Substitutions in a minibinder against an SCP domain-containing protein

The target is an SCP domain-containing protein from Methylocystis bryophila.

Target sequence: MYRIGLSACAALVLAGCNSTEPASTGLLQPPEHHALESGGASLDENVAREMISLYRKTNGLAEVANDPALQKAAQFQANAMAEAGRLDHNVKGTFLKRIAACGRGRGYAVENVSAGYKSFDAALAGWRRSKLHNENLLEPHVRRMGIATAYAPEARYKVFWALIMSD

Starting binder sequence: MIILEEKTKKIGDFTYIYRKYEADGKIYEKTDKIPDDPDIPIQSLAYLELDENGNLISVMYHDVYDPKTGKWITSKG

Folding the sequences together gives this model.
């Protein structure tokens, strides 16, 4: 049990898990586990928060933090749109009702939704190119966000995106 | 959402889908403008301002009509 065999084990890592890629279980999950990913666009919520916060900071605004309640509300919305094959803020309950359910009962809340972008970078660029979506990204009163994506294999648009931001 | 009425019309490179629907006890009318080319993404937005008690001060949606108030809940600008 020597370094070569065993350390490899440490390297192991054998544990073998490494790590050459990050996903929490991705190292031990070969490609045939794609069913777990649903085949839609991937989303790293921490990277999304960093990109949005950098954009806000370059515009003189406060950074935003991921919020578990807003993420849950965004995931509910993305799933609802994917299930309906429809881009709408009110597919399963209204945006007002969804924000109230998050315990975000005062101040400001905004939502940007998209269908058809194949990466977060593309969705963000699309929002930045739209005057009103960009105004939502740069809402001065918000400090928290939640973002989600959902896959709709049978719909005209295969991927739906939802970003919610609030104070 | 419960769809009460839906009409579709193709104009140029777009398909327009009118819907009258109910959500959370309110009736809405909305027309979506959908590119015929599925490689062109679509997007929408919403904005809410609430007071300290959670009462709605203002709301904006992209082109949602509220028949109870007779007003369009439109995008900002």
């Amino acid at each position: 049990m020597y370094r070569i065999g065993l350390s490899a084990c440490a390297a192991l890592v054998l544990a073998g898990c490494n790590s050459t890629e990050p996903a929490s279980t991705g190292l031990l999950q070969p490609p045939e586990h794609h069913a777990l990913e649903s085949g839609g666009a991937s989303l790293d919520e921490n990277v999304a928060r960093e990109m949005i916060s950098l954009y806000r900071k370059t515009n003189g605004l406060a950074e935003v933090a991921n919020d578990p309640a807003l993420q849950k509300a965004a995931q509910f919305q993305a799933n609802a749109m994917a299930e309906a094959g429809r881009l709408d803020h009110n597919v399963k309950g209204t945006f007002l009702k969804r924000i109230a359910a998050c315990g975000r009962g005062r101040g400001y809340a905004v939502e940007n939704v998209s269908a058809g972008y194949k990466s977060f970078d593309a969705a963000l660029a699309g929002w930045r190119r739209s005057k009103l979506h960009n105004e939502n990204l740069l809402e001065p009163h918000v400090r928290r966000m939640g973002i989600a994506t959902a896959y709709a294999p049978e719909a005209r648009y295969k991927v739906f995106w939802a970003l919610i931001m609030s104070d | 959402m419960i769809i009460l009425e839906e009409k579709t019309k193709k104009i140029g490179d777009f398909t327009y889908i009118y819907r009258k629907y109910e959500a959370d006890g309110k009736i809405y009318e909305k027309t979506d403008k959908i590119p015929d080319d599925p490689d062109i993404p679509i997007q929408s937005l919403a904005y809410l301002e609430l007071d300290e008690n959670g009462n709605l001060i203002s709301v904006m949606y992209h082109d949602v009509y509220d028949p109870k108030t007779g007003k369009w809940i439109t995008s900002k600008g």

All structures and outcomes here are computed rather than measured, so experiments might tell a different story.

Problem 1. Binder I42 pairs its backbone with target A115 and rests against target L87, A115 and Y157. Binder E49 hydrogen-bonds to target Y108. How does I42V + E49D fare?

Solution. It ranks far worse, and the starting design remains the current lead. The variant cannot be placed reliably on the target, so contacts cannot show whether either shortened side chain, or their combination, is responsible.

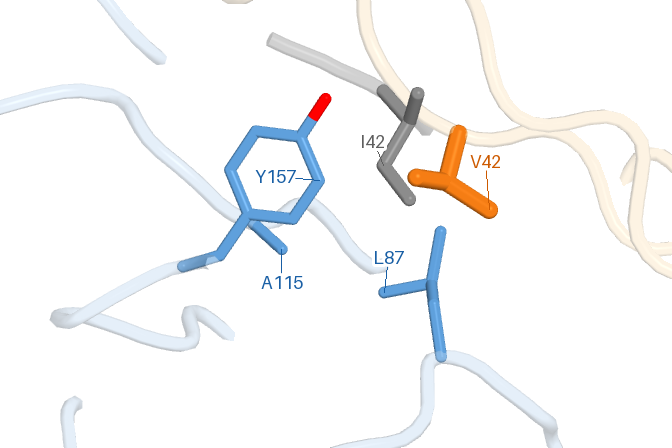
I42V overlaid on the earlier pose, with the old side chain gray, the new one orange, and target L87, A115 and Y157 blue. Dashes in these pictures mark polar contacts in a single prediction; the description keeps to bonds found in a majority of the models.

Problem 2. Binder K30 forms a salt bridge with target D88 and a hydrogen bond to the target L87 backbone. Binder loop residue P41 lies against target G116 and Y117. What does K30R + P41V do?

Solution. The predicted loss is large, and both substitutions are dropped. R30 keeps the salt bridge but loses the backbone bond, while V41 keeps proline's neighbors. The binder shifts and sheds contacts elsewhere, perhaps because of arginine's bulk or a loop no longer stiffened by proline.

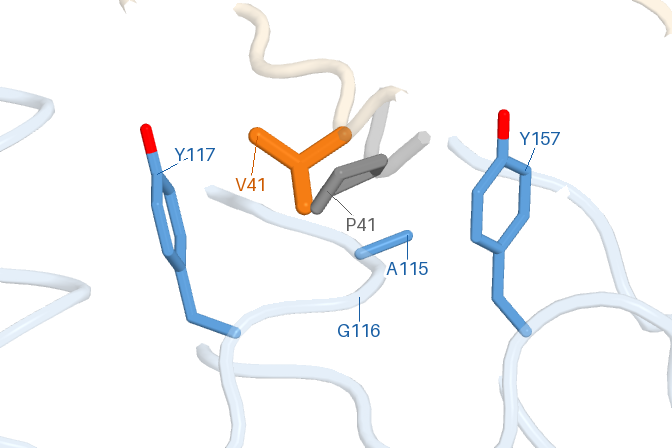
P41V near target G116 and Y117, with the old binder overlaid on the new pose.

Problem 3. Binder strand residue Y28 grazes target N90 and T94, and binder loop residue D37 brushes target R156 and Y157. How does Y28F + D37S compare?

Solution. The pair ranks better and becomes the current lead. Without the hydroxyl, F28 settles against target N90 and T94, while S37 stays peripheral. This step cannot separate their contributions.

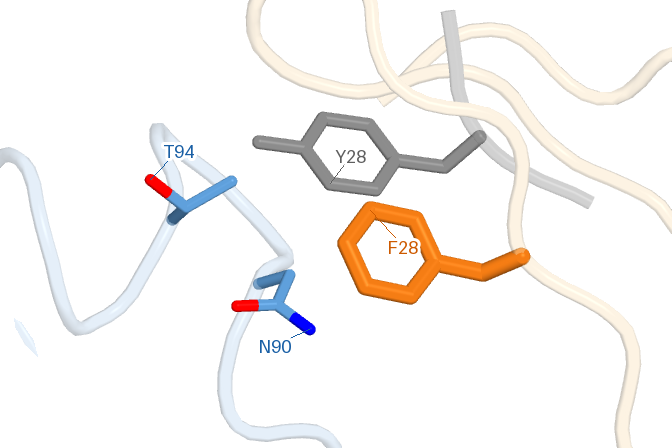
Y28F beside target N90 and T94.

Problem 4. Binder S58 sits on a strand and has no lasting contact with the target. What follows from S58V?

Solution. It is predicted to improve binding and is carried forward. V58 meets target F95 and L96, and the binder shifts, bringing its L56, M60 and Y61 against target L96, H89 and L132, respectively, while some other contacts lapse. Valine probably helps by covering a hydrophobic patch that suits a small polar serine poorly.

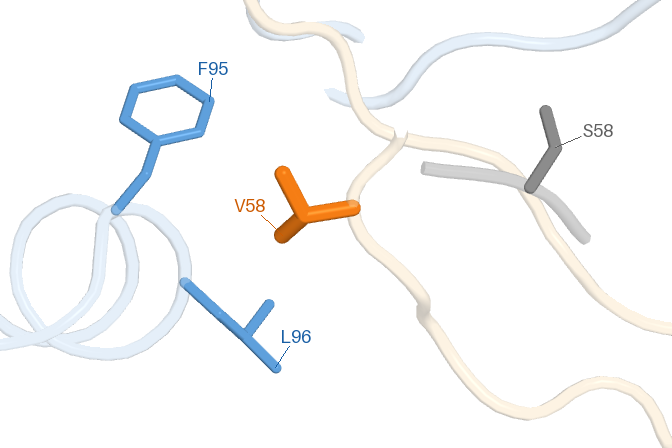
S58V by target F95 and L96, with the old binder overlaid on the new pose.

Problem 5. Binder S37 lightly touches target R156 and Y157, and binder strand residue I57 has no regular target partner. What is the effect of S37N + I57K?

Solution. The ranking hardly moves, and neither is kept. N37 remains marginal and K57 finds no partner, which may explain why the added charge is tolerated.

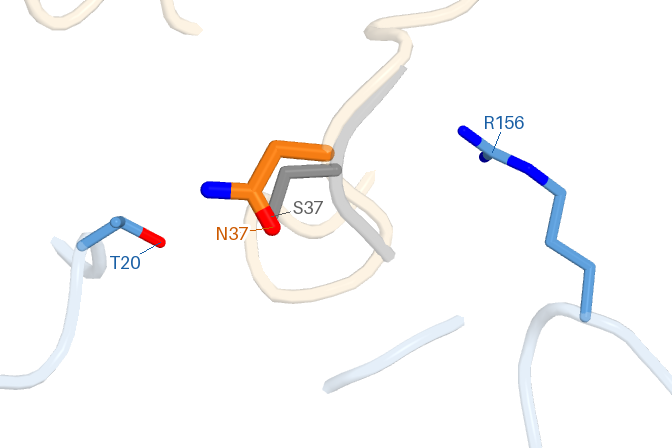
S37N with target T20 and R156.

Problem 6. In the current lead, binder strand residue K30 forms a salt bridge with target D88. How does K30Q fare?

Solution. Predicted binding is about the same, so K30 stays. Neutral Q30 only skims target L87 and D88. The salt bridge seems dispensable, although a new contact between binder W72 and target R129 could partly compensate.

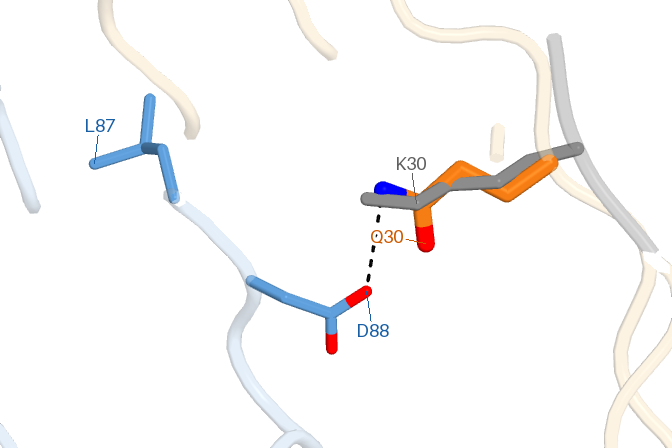
K30Q beside target L87 and D88.

Problem 7. Binder strand residue K26 just reaches target L96, and binder loop residue D36 hydrogen-bonds through its backbone to target R156. What does K26H + D36N do?

Solution. The calculation shows no preference, and the current lead stands. H26 has no persistent target contact, while N36 preserves the bond, plausibly because a backbone interaction does not need the side chain's charge.

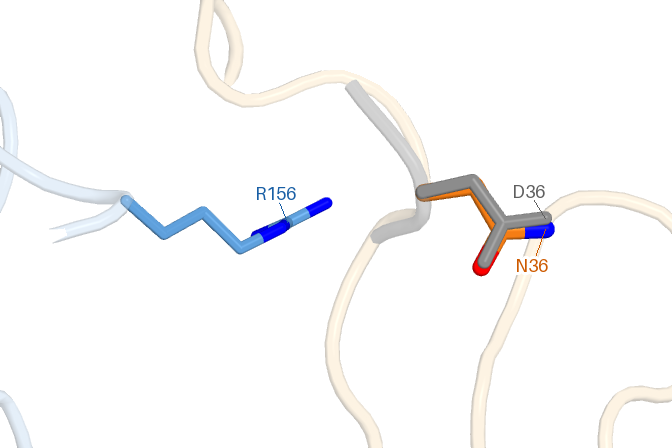
D36N near target R156, with the old binder overlaid on the new pose.

Problem 8. Binder V58 covers target F95 and L96. On the same strand, D63 hydrogen-bonds to target S130 and H133. How does V58S + D63E compare?

Solution. It is expected to reduce affinity and is set aside. E63 retains those hydrogen bonds, but S58 lets go of the hydrophobic patch. Given step 4, losing valine is the likelier cause, though the longer glutamate may contribute.

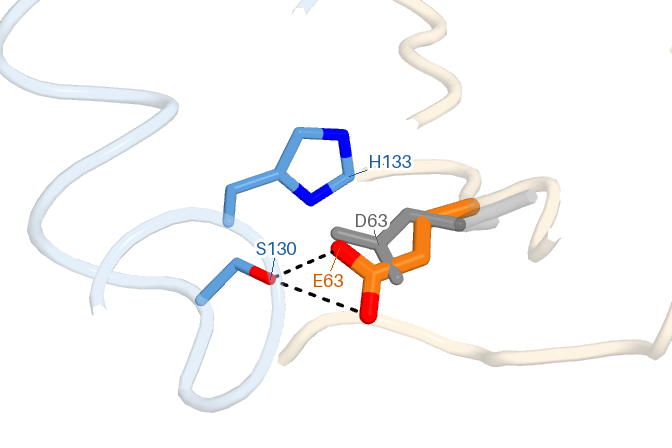
D63E with target S130 and H133.

Problem 9. Binder loop residue D24 hydrogen-bonds to the backbone and side chain of target T94 and forms a salt bridge with target K97. What follows from D24T?

Solution. The calculation strongly disfavors it, so D24 stays. T24 makes no sustained target contact, and binder M1 and Y21 lose contacts too. Aspartate probably anchors this loop by combining hydrogen-bond acceptors with a negative charge, which threonine cannot match.

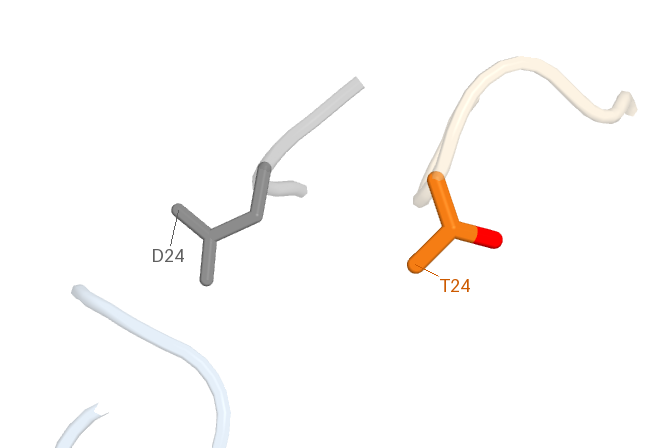
D24T with the old binder overlaid on the new pose and no target residue drawn.

Problem 10. Binder K30 pairs with the charge of target D88, while binder strand residue E49 now lacks a stable target contact. What is the effect of K30Y + E49K?

Solution. There is no clear predicted gain or loss, and neither is retained. Y30 merely brushes target L87 and D88, and K49 stays unengaged. The salt bridge again looks optional, though binder Y21 gains a hydrogen bond to target D88 that may offset its removal.

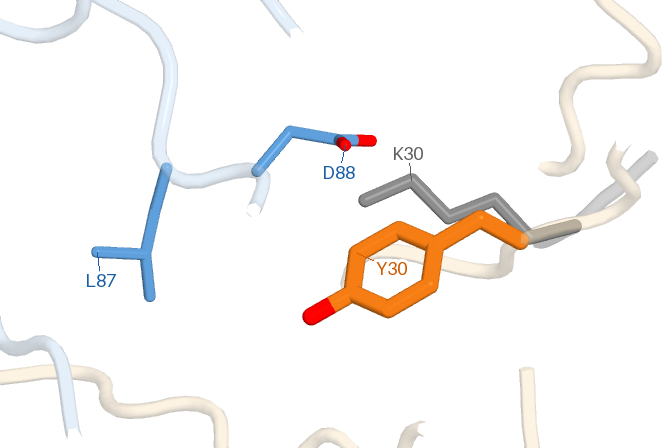
K30Y beside target L87 and D88.

Problem 11. Binder I42 nestles against target L87, A115 and Y157, and binder V58 against target F95 and L96. How does I42V + V58I fare?

Solution. It ranks about level with the current lead, which is kept. V42 loses its packing against target A115 but holds the backbone pairing, while I58 covers the same patch and also reaches target T94. Valine at 42 is therefore tolerated here, suggesting that the loss in step 1 involved E49D or that earlier sequence context.

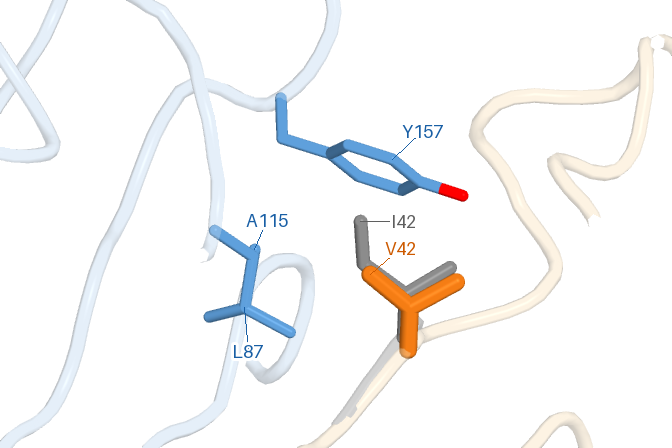
I42V among target L87, A115 and Y157.

Problem 12. Binder strand residue L48 lies against target F95 and A109 and pairs with the latter's backbone. What does L48I do?

Solution. Expected affinity is essentially unchanged, and L48 stays. I48 keeps these contacts and adds target L96, so this nonpolar surface appears to accept either branching pattern.

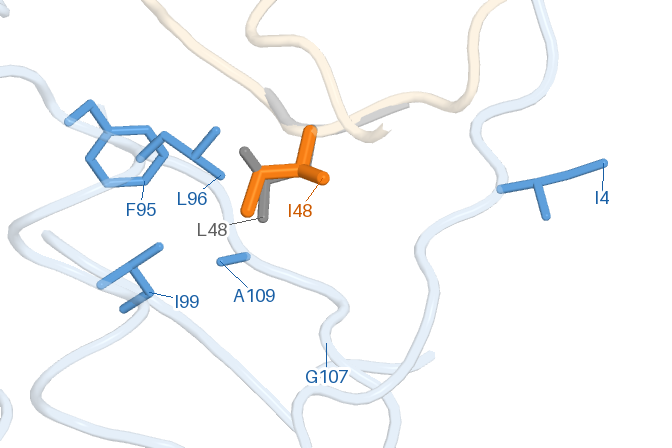
L48I near target F95, L96 and A109.

Problem 13. Farther along that strand, binder L50 has only a glancing contact with target I4. What follows from L50F?

Solution. A large predicted loss results, and the substitution is discarded. No dependable bound arrangement emerges. The larger ring might disturb the binder's fold or fit, but leucine's sparse contacts do not explain the result.

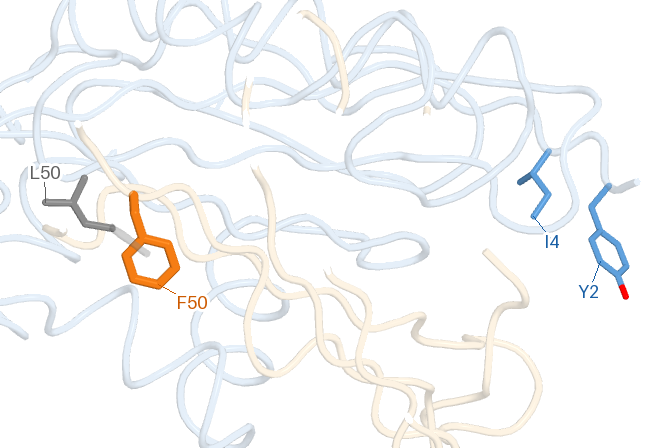
L50F with target Y2 and I4.

Problem 14. Binder strand residue K33 has no consistent target contact, and binder S37 sits at the fringe of target R156 and Y157. How does K33I + S37N compare?

Solution. The pair is favored by the calculation and becomes the current lead. Neither new residue gains contacts. Elsewhere, binder I34 meets target R156, and binder K30 and W72 hydrogen-bond to the backbones of target L87 and R129, respectively, while some packing is lost. Since S37N brought no gain in step 5, isoleucine's preference for strands is a plausible indirect cause, but K33I is not tested alone.

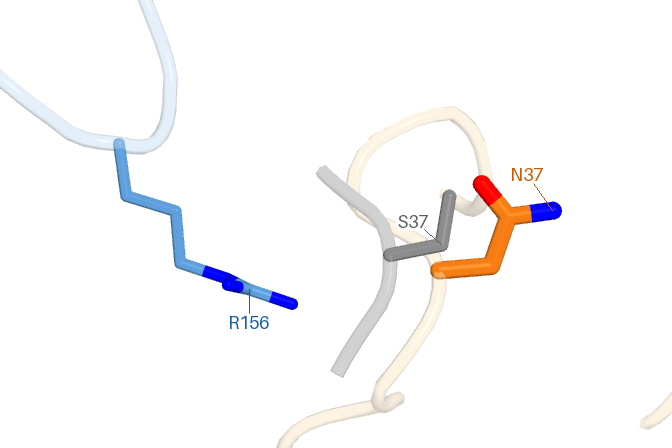
S37N near target R156.

Problem 15. Binder D36 uses its backbone to hydrogen-bond to target R156, and binder E49 has no settled target partner. What is the effect of D36E + E49L?

Solution. The designs rank about equally, so the current lead continues. E36 keeps the bond and L49 gains no partner. As in step 7, the backbone seems to matter more than the side chain at 36.

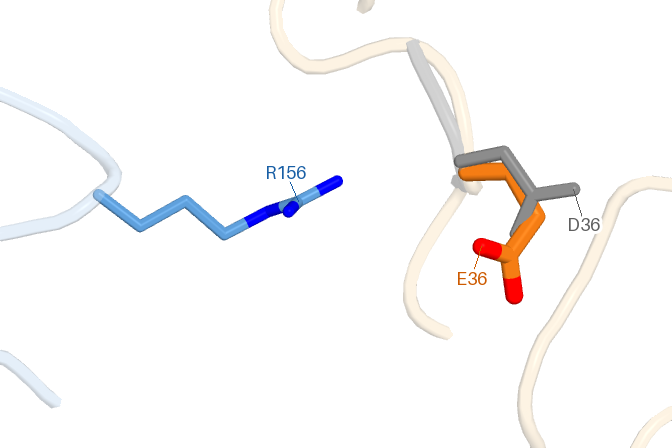
D36E beside target R156.

Problem 16. Binder F28 rests on target T94. How does F28Y, which restores the starting residue, fare?

Solution. Modelled binding changes little, and F28 is kept. Y28 also rests on target T94, so the hydroxyl appears unimportant here. This hints that replacing binder D37 mattered in step 3, although the design has changed since then.

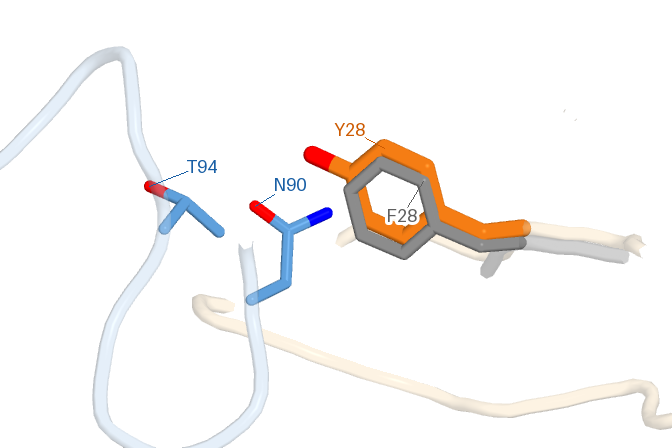
F28Y with target N90 and T94.

Problem 17. Binder strand residue R19 holds its positive charge near that of target R86. What does R19Y do?

Solution. The calculation rates it about the same, and R19 stays. Y19 replaces the like-charge pairing with a hydrogen bond to target R86. Water may screen the original repulsion and compete with the new bond, leaving little net effect.

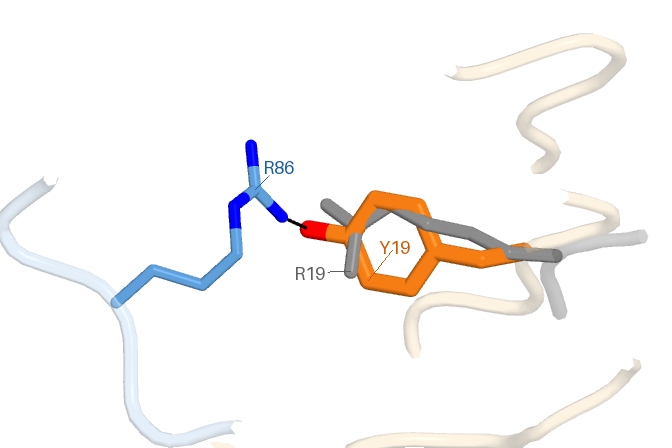
R19Y beside target R86.

The best design overall comes from step 14. It carries Y28F + K33I + D37N + S58V relative to the start, ranks far better than the starting design, and has a confidently predicted interface.

Final binder sequence: MIILEEKTKKIGDFTYIYRKYEADGKIFEKTDIIPDNPDIPIQSLAYLELDENGNLIVVMYHDVYDPKTGKWITSKG

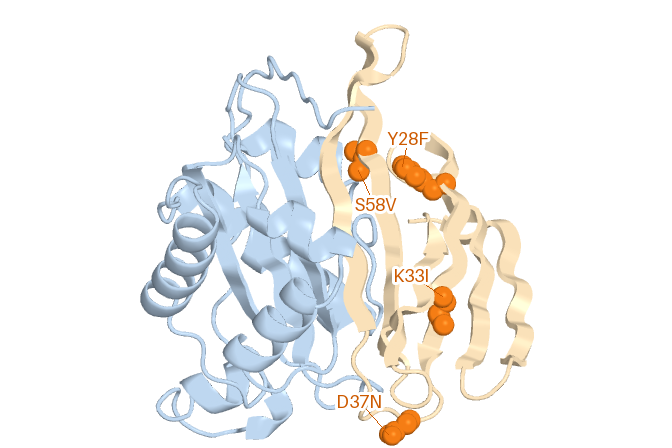
The final complex, with the target pale blue, the binder pale orange and side chains that differ from the start as orange spheres.

The predictions favor a binder that extends the target's sheet, with the backbones of binder I42, S44, A46 and L48 pairing with target A115, V113, E111 and A109, respectively. Binder Q43, L45 and D63 engage the region around target H133, although these steps do not establish which side chains are required there.

The clearest side-chain preferences are aspartate at binder position 24, facing target T94 and K97, and a branched hydrophobic residue at 58, covering target F95 and L96. Valine serves at 58, and isoleucine is tolerated alongside valine at 42. Binder position 48 accepts leucine or isoleucine, and 28 accepts phenylalanine or tyrosine. Binder I33 and N37 are favored together, while positions 19, 30 and 36 tolerate losing their charge.

The calculations argue against threonine at binder position 24, serine at 58 and phenylalanine at 50. They also disfavor I42V + E49D and K30R + P41V in the starting design, without singling out either member of each pair.